The starting design is a nanobody modelled against a TetR family transcriptional regulator from Massilia. It lies across a largely helical surface, using all three CDRs and part of its framework.

Target sequence: AAPRPLMGRFVQQSLLDAAEQLFVEQGVSRTTLQHIATAAGVTRGAIYWHFDDKGALFNAMMDRATLPFECALCVMEQANVSDPLHDVRDFMLEIFRVTEQEPGPRRVFEIASLKVEFVDELDAVRERRSQSQQEWMMHVEGRIRLGLESGQVRAGVNPRTIALGLWATMDGMIRNWMFEPKAFGLMETGMHVIDTLLDGIRARPIA

Starting design: EVQLVESGGGVVQPGGSLRLSCVASRIDVELTSMAWYRQTPGNQRDWLATIYSSGSTFYADSVKGRFTVSRDNAKNTVYLQMNSLRPEDTALYYCRDRSRGYWGQGTLVTVSS

Structure prediction before any mutation:
């Protein structure tokens, strides 16, 4: 059978590339699907085949930027774990490193952090963020629970509460850094903050 | 317009199995992340599982080990294999394209003796 989906892979990637550039240059509000189609050299019909609206295109842009983290998360979920808090640490620091040091993902995360309004036409954007948060939360809660079971996390720690705190800290640090990137080093400061939080829940060594 | 059509629901006894299908049109399931949700009356939809464009999968704790998400790119279809079903799995099940946020019409699963 004719592979209808295969004709669109190169076109979809070109549309995402054009969208990233236009969103950075003129903002999400000022950019239309037609602007993106023109910049990518495709027809209006071709872009609407792939994306019904700007929110869908924005989310596809986000998916492309976050896929390596989602792959890493899935791999970590399947691995045997000797130090579950170390896994959480490494994953969060990699997010900081990529945000600070990799131009493509940084551009996408900057757009997402500073240039999106959660209004009617962008419900899908808000929903995608919520789903991604849920997936991340499940991983982190699971790791903290493993630490409780193994005695590496001190008794009485609530896994959901800590996971939520770590998410909020990561989100807040990235947003503050994006607002003024020269004010501090995201990876350096993020490492100290995350290490402090994780050290606060580790069980004391038995002497 | 994007259409997602779920099927495969039905009535099954506790401990039983069902396989749900979600056939997509106007989107390429290989190029996007697809997810399964369920909903009981009066409640918000609960996320169950995601299959990313890479083929990697991730599951909510409530279904991990019992449910498996997969896809067939040639048929543009995503599946949810549900094993060891429990009465609390009774719900309307939806697939969803994460990027576009569209929902299917849902397929009903009833787990009762």
């Amino acid at each position: 059978a004719a592979p209808r989906p295969l004709m669109g892979r190169f076109v979809q990637q070109s549309l995402l590339d054009a969208a990233e550039q236009l969103f950075v240059e003129q903002g999400v509000s000022r950019t239309t699907l037609q602007h993106i189609a023109t910049a990518a050299g495709v027809t209006r019909g071709a872009i609407y085949w792939h994306f019904d609206d700007k929110g869908a295109l924005f989310n596809a842009m986000m998916d492309r930027a976050t896929l390596p983290f989602e792959c890493a998360l899935c791999v970590m979920e399947q691995a045997n774990v000797s130090d579950p808090l170390h896994d959480v640490r490494d994953f969060m620091l990699e997010i900081f490193r990529v945000t600070e040091q990799e131009p493509g993902p940084r551009r996408v995360f900057e757009i997402a952090s500073l240039k999106v309004e959660f209004v009617d036409e962008l419900d899908a954007v808000r929903e995608r963020r919520s789903q991604s948060q849920q997936e991340w939360m499940m991983h982190v809660e699971g790791r903290i629970r493993l630490g409780l079971e193994s005695g590496q996390v001190r008794a009485g720690v609530n896994p959901r509460t800590i996971a939520l705190g770590l998410w909020a800290t990561m989100d807040g640090m990235i947003r503050n850094w994006m607002f003024e990137p020269k004010a501090f080093g995201l990876m350096e400061t993020g490492m100290h903050v995350i290490d402090t939080l994780l050290d606060g829940i580790r069980a004391r060594p038995i002497a | 317009e994007v259409q997602l059509v779920e099927s495969g629901g039905g009535v099954v006894q506790p401990g039983g199995s069902l396989r749900l299908s979600c056939v997509a049109s106007r989107i390429d399931v290989e190029l996007t992340s697809m997810a399964w949700y369920r909903q009981t009356p009066g409640n918000q939809r609960d996320w169950l599982a995601t299959i990313y464009s890479s083929g990697s999968t991730f599951y909510a704790d409530s279904v991990k080990g019992r449910f498996t998400v997969s896809r067939d790119n040639a048929k543009n279809t995503v599946y949810l294999q549900m094993n060891s079903l429990r009465p609390e799995d009774t719900a309307l099940y939806y697939c969803r394209d994460r990027s576009r946020g569209y929902w299917g019409q849902g397929t009903l699963v009833t787990v009762s003796s």

Numbering is sequential along each chain. CDR1 meets target Arg9, CDR2 covers the area around target Glu70, Cys74 and Glu135, and CDR3 reaches target Asp52, Asn59, Asp63 and Glu127. All structures and binding effects come from computation, not measurement. Each step alters the template, the best design up to that point.

The first step, Arg96→Lys, changes a CDR3 residue that rests against target Glu127 and forms a salt bridge with it. The variant is predicted to bind more tightly and becomes the template. Lysine keeps the salt bridge without the packing, so the contacts do not explain the gain.

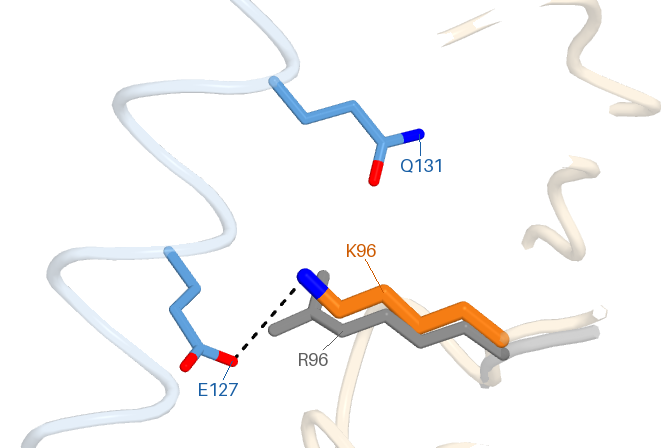
Arg96→Lys beside target Glu127 and Gln131, with the old side chain gray, the new one orange and target residues blue. The close-ups each come from a single predicted structure, whose polar contacts are dashed; a bond that most other predictions lack is treated as absent in the text.

Ser99→Asn replaces a CDR3 serine that hydrogen-bonds to target Asp63 and, through its backbone, to target Asn59. Computed binding goes up, and the change is kept. Asparagine retains these bonds and packs against Asn59, while binder Ser33 gains a hydrogen bond to Asp63. A fuller fit to this polar patch may be responsible.

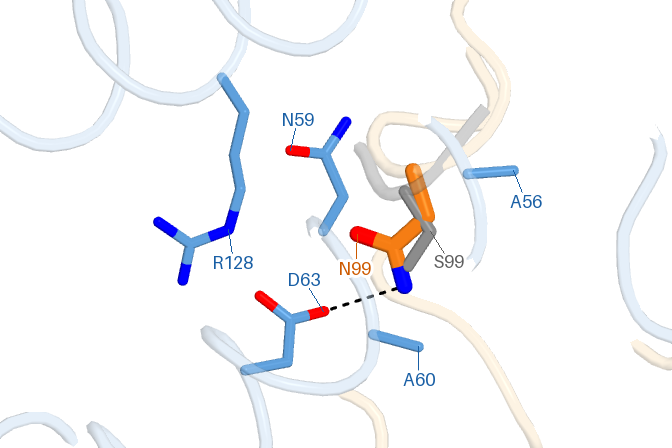
Ser99→Asn with target Asn59, Ala60 and Asp63.

In CDR2, Tyr52→Gln removes a ring that lies against target Glu70 and Glu135 and hydrogen-bonds to the latter. Predicted binding is weaker. Glutamine packs and bonds with Glu70 but loses Glu135, and binder Thr50 loses its bonds to target Gln131 and Glu135. New bonds elsewhere apparently fail to compensate.

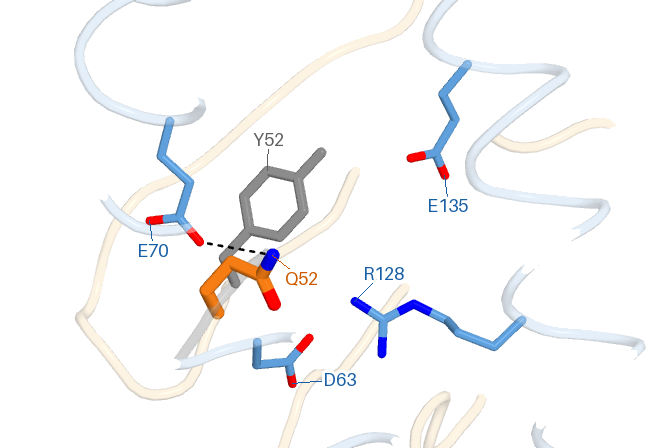
Tyr52→Gln among target Asp63, Glu70 and Glu135.

Tyr52→Phe keeps the ring and deletes only the hydroxyl that bonds to target Glu135. This variant comes out behind in the prediction. Phenylalanine still touches target Glu70 but no longer Glu135, suggesting that the hydroxyl's bond to the carboxylate matters.

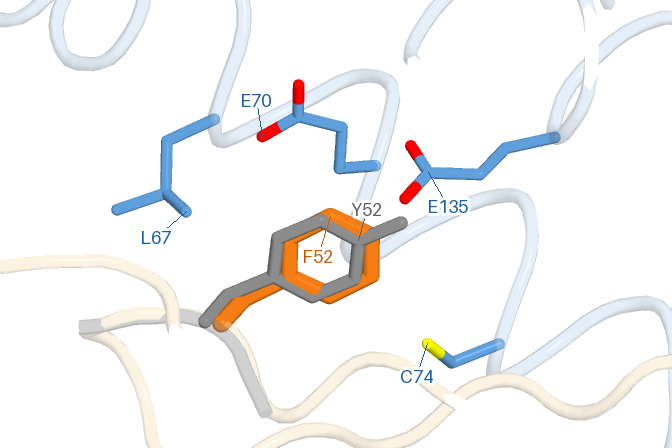
Tyr52→Phe with target Leu67, Glu70 and Glu135.

Ser33→Arg alters the CDR1 serine that hydrogen-bonds to target Asp63. Computed binding goes down sharply. Arginine could in principle pair with the nearby acids, but the variant has no reliably modelled position, so crowding is only a possible explanation.

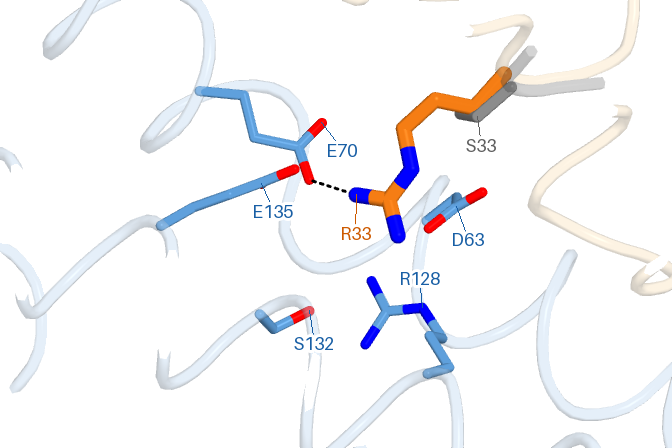
Ser33→Arg near target Asp63, Glu70 and Arg128.

The next step combines Phe58→Arg in CDR2 with Arg100→Tyr in CDR3. Phe58 lies against target Glu77, Glu135 and His139, while Arg100 pairs with target Asp52 and bonds to the backbone of target Trp49 and His50. The pair is far inferior by the score. Arg58 forms a salt bridge with Glu77, but Tyr100 merely packs against target Asp52 and Ala56. Losing Arg100's polar contacts may be costly, though neither change is isolated.

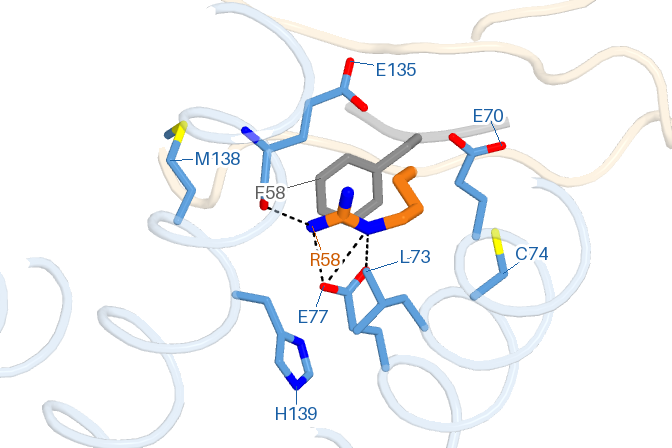
Phe58→Arg with target Leu73, Cys74, Glu77 and Glu135.

Leu31→Gly and Arg100→His together replace the CDR1 leucine resting on target Gly8 and Arg9 and the arginine paired with target Asp52. The design is predicted to bind more weakly. Glycine makes no consistent contact, histidine touches only target Ala56, and binder Glu30 loses its salt bridge to Arg9. Either change could account for the decline.

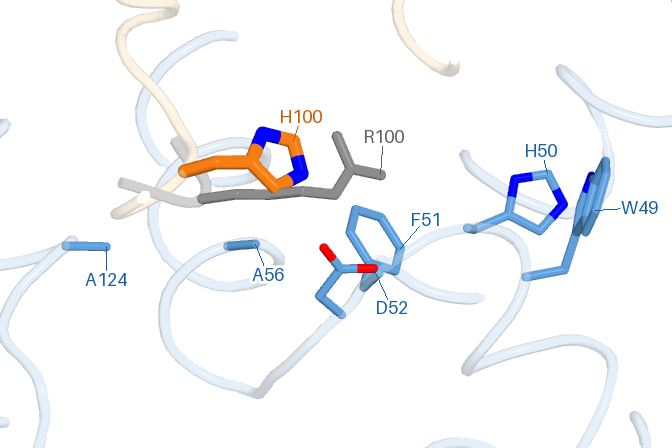
Arg100→His near target Trp49, His50, Asp52 and Ala56.

Ser33→Lys exchanges the hydroxyl bonded to target Asp63 for a long, flexible, positive side chain. Predicted binding is much weaker. The modelled placement is too uncertain to give contacts, but a complementary charge appears insufficient here.

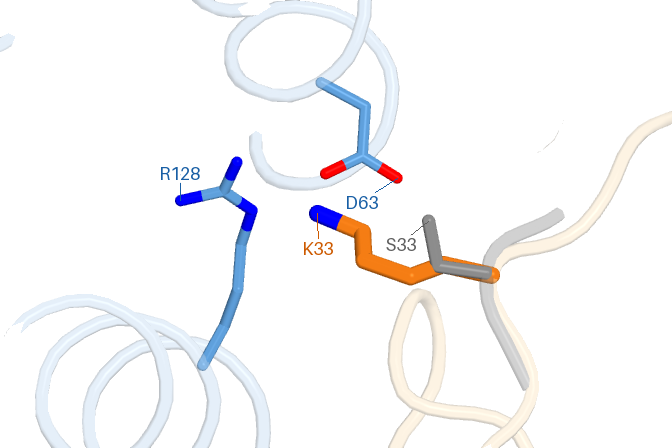
Ser33→Lys, laid onto the earlier design's pose, with target Asp63 and Arg128.

Ser33→Asn offers target Asp63 a neutral amide in place of that same hydroxyl. It comes out far behind in the prediction, again without a dependable structure. Since charged and neutral replacements both fare badly, the site may need serine's small size or its bonding geometry.

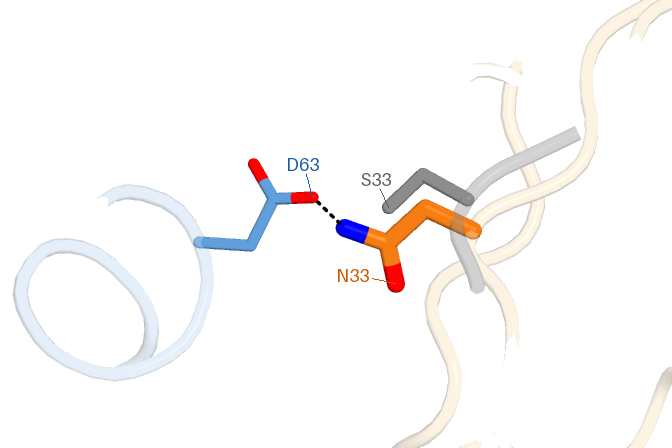
Ser33→Asn beside target Asp63.

Leu31→Glu puts an acid where leucine packs against target Gly8 and Arg9. Computed binding goes down. Glutamate forms a salt bridge with Arg9, but the packing disappears, as do the links from binder Arg26 to target Asp52 and binder Ser33 to target Asp63. Nonpolar contact seems more valuable here than an added charge pair.

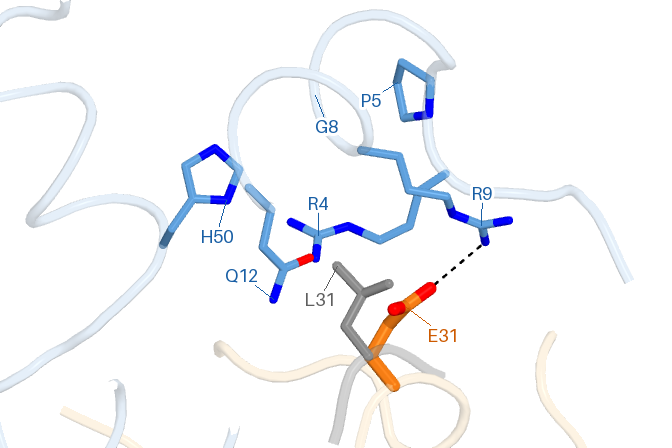
Leu31→Glu with target Gly8, Arg9 and Gln12.

Ser56→Leu and Asn99→Tyr are made together. Ser56, in CDR2, touches target Cys74, and Asn99 engages target Asn59 and Asp63. Predicted binding is stronger, and both changes enter the template. Leucine lies against target Glu70 and Cys71, while tyrosine keeps the backbone bond to Asn59 and spreads over target Asn59, Ala60 and Asp63. Binder Leu31 and Ser53 gain hydrogen bonds to target Gln12 and Arg9, respectively. Broader coverage of the helices probably helps, but the credit cannot be divided.

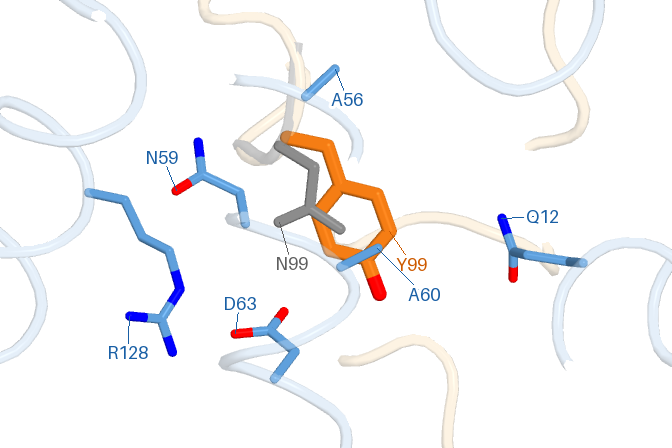
Asn99→Tyr with target Asn59, Ala60 and Asp63.

Tyr52→Met with Tyr99→Ser removes two rings, the first now contacting target Asp63, Glu70 and Glu135, the second covering target Asn59, Ala60 and Asp63. The variant is predicted to bind far more weakly. It cannot be placed with confidence, so lost aromatic packing at either site is only a plausible cause.

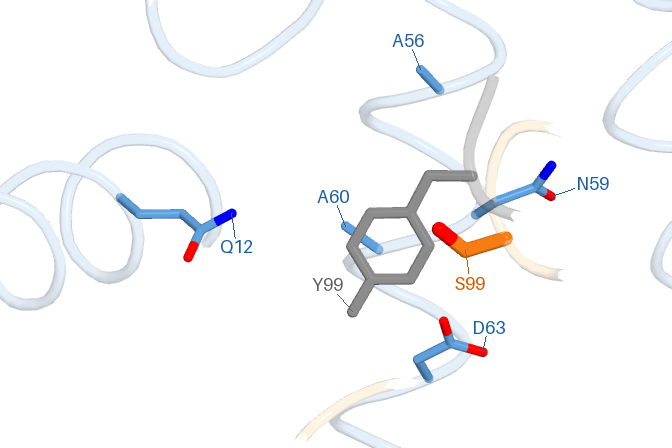
Tyr99→Ser near target Ala56, Asn59, Ala60 and Asp63.

Tyr52→Asn substitutes a short amide for the ring spanning target Asp63, Glu70 and Glu135. The result is inferior by the score. Asparagine bonds only to Glu70, and binder Ser33, Thr50 and Ser53 lose hydrogen bonds to the target. Like glutamine, it seems unable to reproduce tyrosine's reach and breadth.

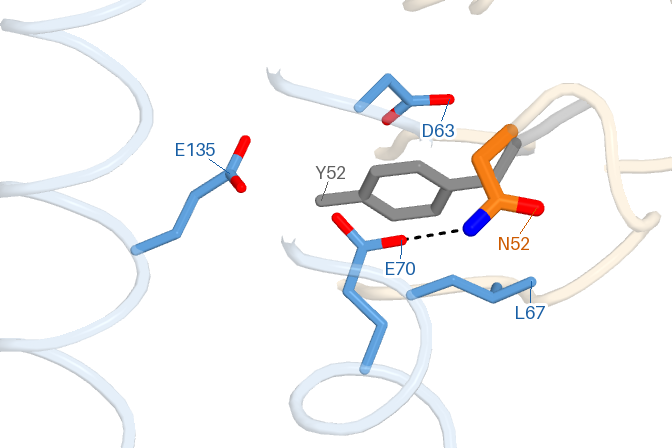
Tyr52→Asn among target Asp63, Leu67, Glu70 and Glu135.

Tyr59→Pro changes a CDR2 residue that only grazes target His139. Computed binding is essentially unchanged, and the template keeps tyrosine. Proline has no persistent contact, consistent with a position that contributes little to the interface.

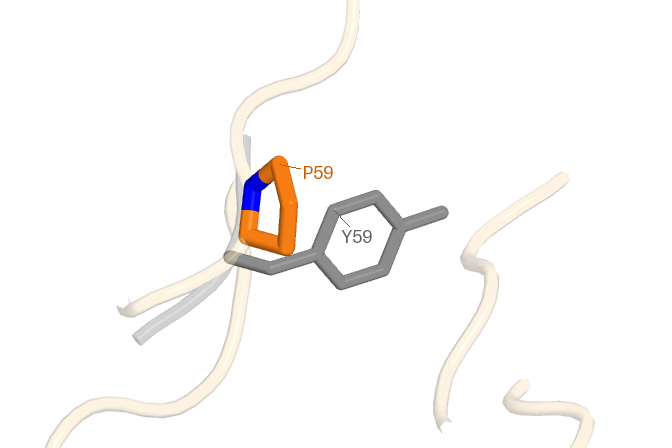
Tyr59→Pro, with no target residue near enough to be drawn.

Leu31→Ser shortens the residue that packs against target Gly8 and Arg9 and bonds through its backbone to target Gln12. Predicted binding is much weaker. Serine just brushes Gln12, and binder Ser53 loses its bond to Arg9. As with the earlier replacements, the loss of leucine's nonpolar bulk is a likely cause.

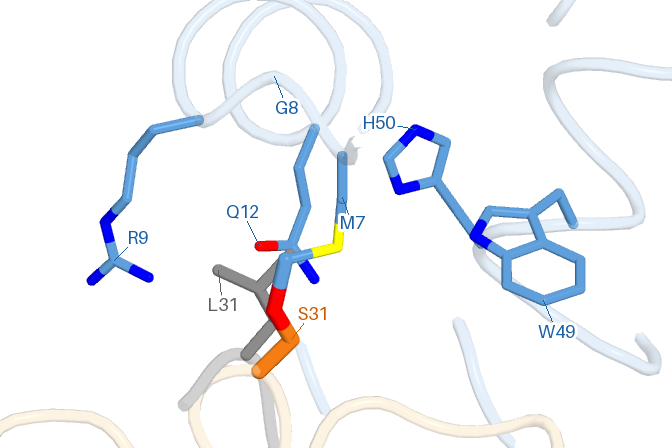
Leu31→Ser with target Gly8, Arg9 and Gln12.

Arg26→Lys retains the positive charge of a CDR1 residue that forms a salt bridge with target Asp52. The variant comes out about level in the prediction and is not adopted. Lysine loses the bridge and makes only slight contact with target Trp49, so this charge pair appears dispensable.

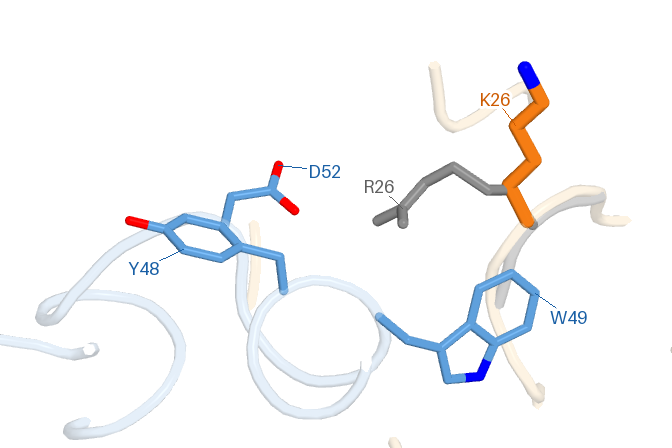
Arg26→Lys near target Tyr48, Trp49 and Asp52.

Tyr102→Glu replaces a CDR3 ring that packs against and hydrogen-bonds to target Asp52. Predicted binding stays about the same, and the template stands. Glutamate makes no lasting contact, and binder Arg100 loses its salt bridge to Asp52, again suggesting that individual contacts with this aspartate count for little.

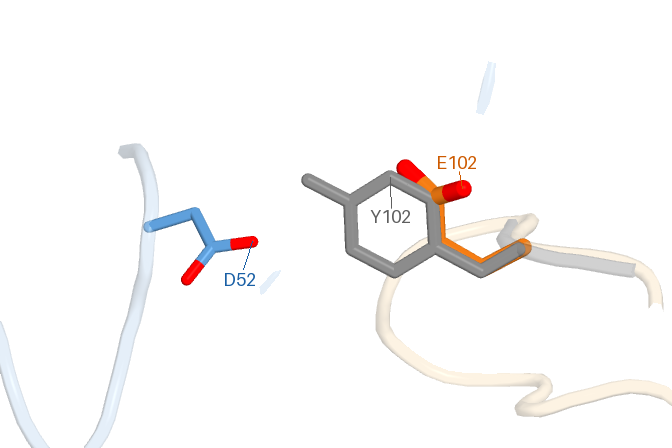
Tyr102→Glu beside target Asp52.

Tyr52→Arg and Ser53→Pro alter adjacent CDR2 residues. The tyrosine contacts target Asp63, Glu70 and Glu135, and the serine bonds to target Arg9. Computed binding goes down steeply. Arginine forms salt bridges with each of those acids, but proline only skims Asp63, and the hydrogen bonds to Arg9 from binder Ser53 and Glu30 disappear. Lost ring packing or proline's constraint on the loop may outweigh the new charge pairs, but this step cannot separate them.

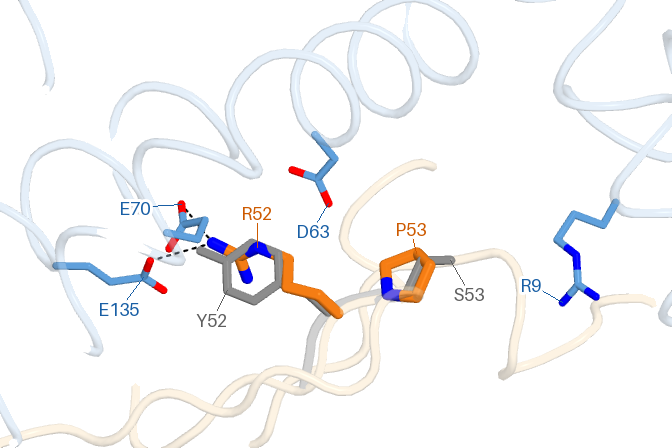
Tyr52→Arg and Ser53→Pro with target Arg9, Asp63, Glu70 and Glu135.

The best design overall carries Ser56→Leu, Arg96→Lys and Ser99→Tyr, the last reached by way of asparagine. It is predicted to bind far more tightly than the starting design, and its interface is modelled with confidence.

Final design: EVQLVESGGGVVQPGGSLRLSCVASRIDVELTSMAWYRQTPGNQRDWLATIYSSGLTFYADSVKGRFTVSRDNAKNTVYLQMNSLRPEDTALYYCKDRYRGYWGQGTLVTVSS

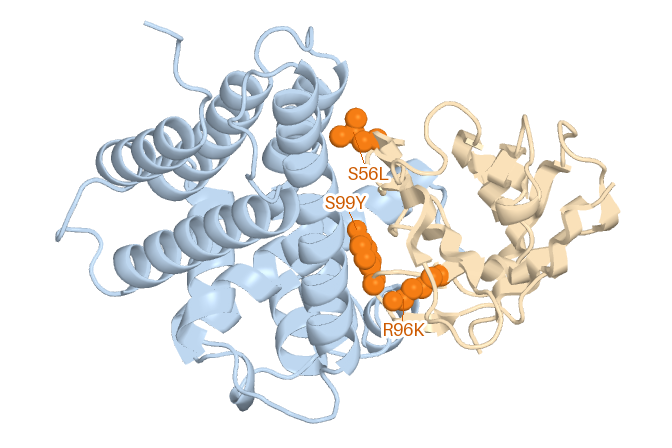
The final complex, with the target pale blue, the binder pale orange and side chains that differ from the start as orange spheres.

Against this target, the predictions favor close packing on the helices combined with well-placed hydrogen bonds. The binder positions that most clearly carry the interface are 31, where nonpolar leucine meets target Gly8 and Arg9; 33, where a small serine bonds to target Asp63; and 52, where tyrosine supplies both a ring for target Glu70 and a hydroxyl for target Glu135. Lysine is preferred to arginine at binder position 96, opposite target Glu127, and the bulky binder residues Leu56 and Tyr99 are favored as a pair. Binder Ser53, Phe58 and Arg100 are reasonable to retain, although they are changed only in combination.

Binder positions 26, 59 and 102 tolerate the replacements tried, without predicted gain. The changes to avoid are enlarging position 33, making position 31 small or charged, and removing the ring or hydroxyl at position 52. Although much of the target site is acidic, none of the variants that add a positive side chain comes out ahead in the prediction.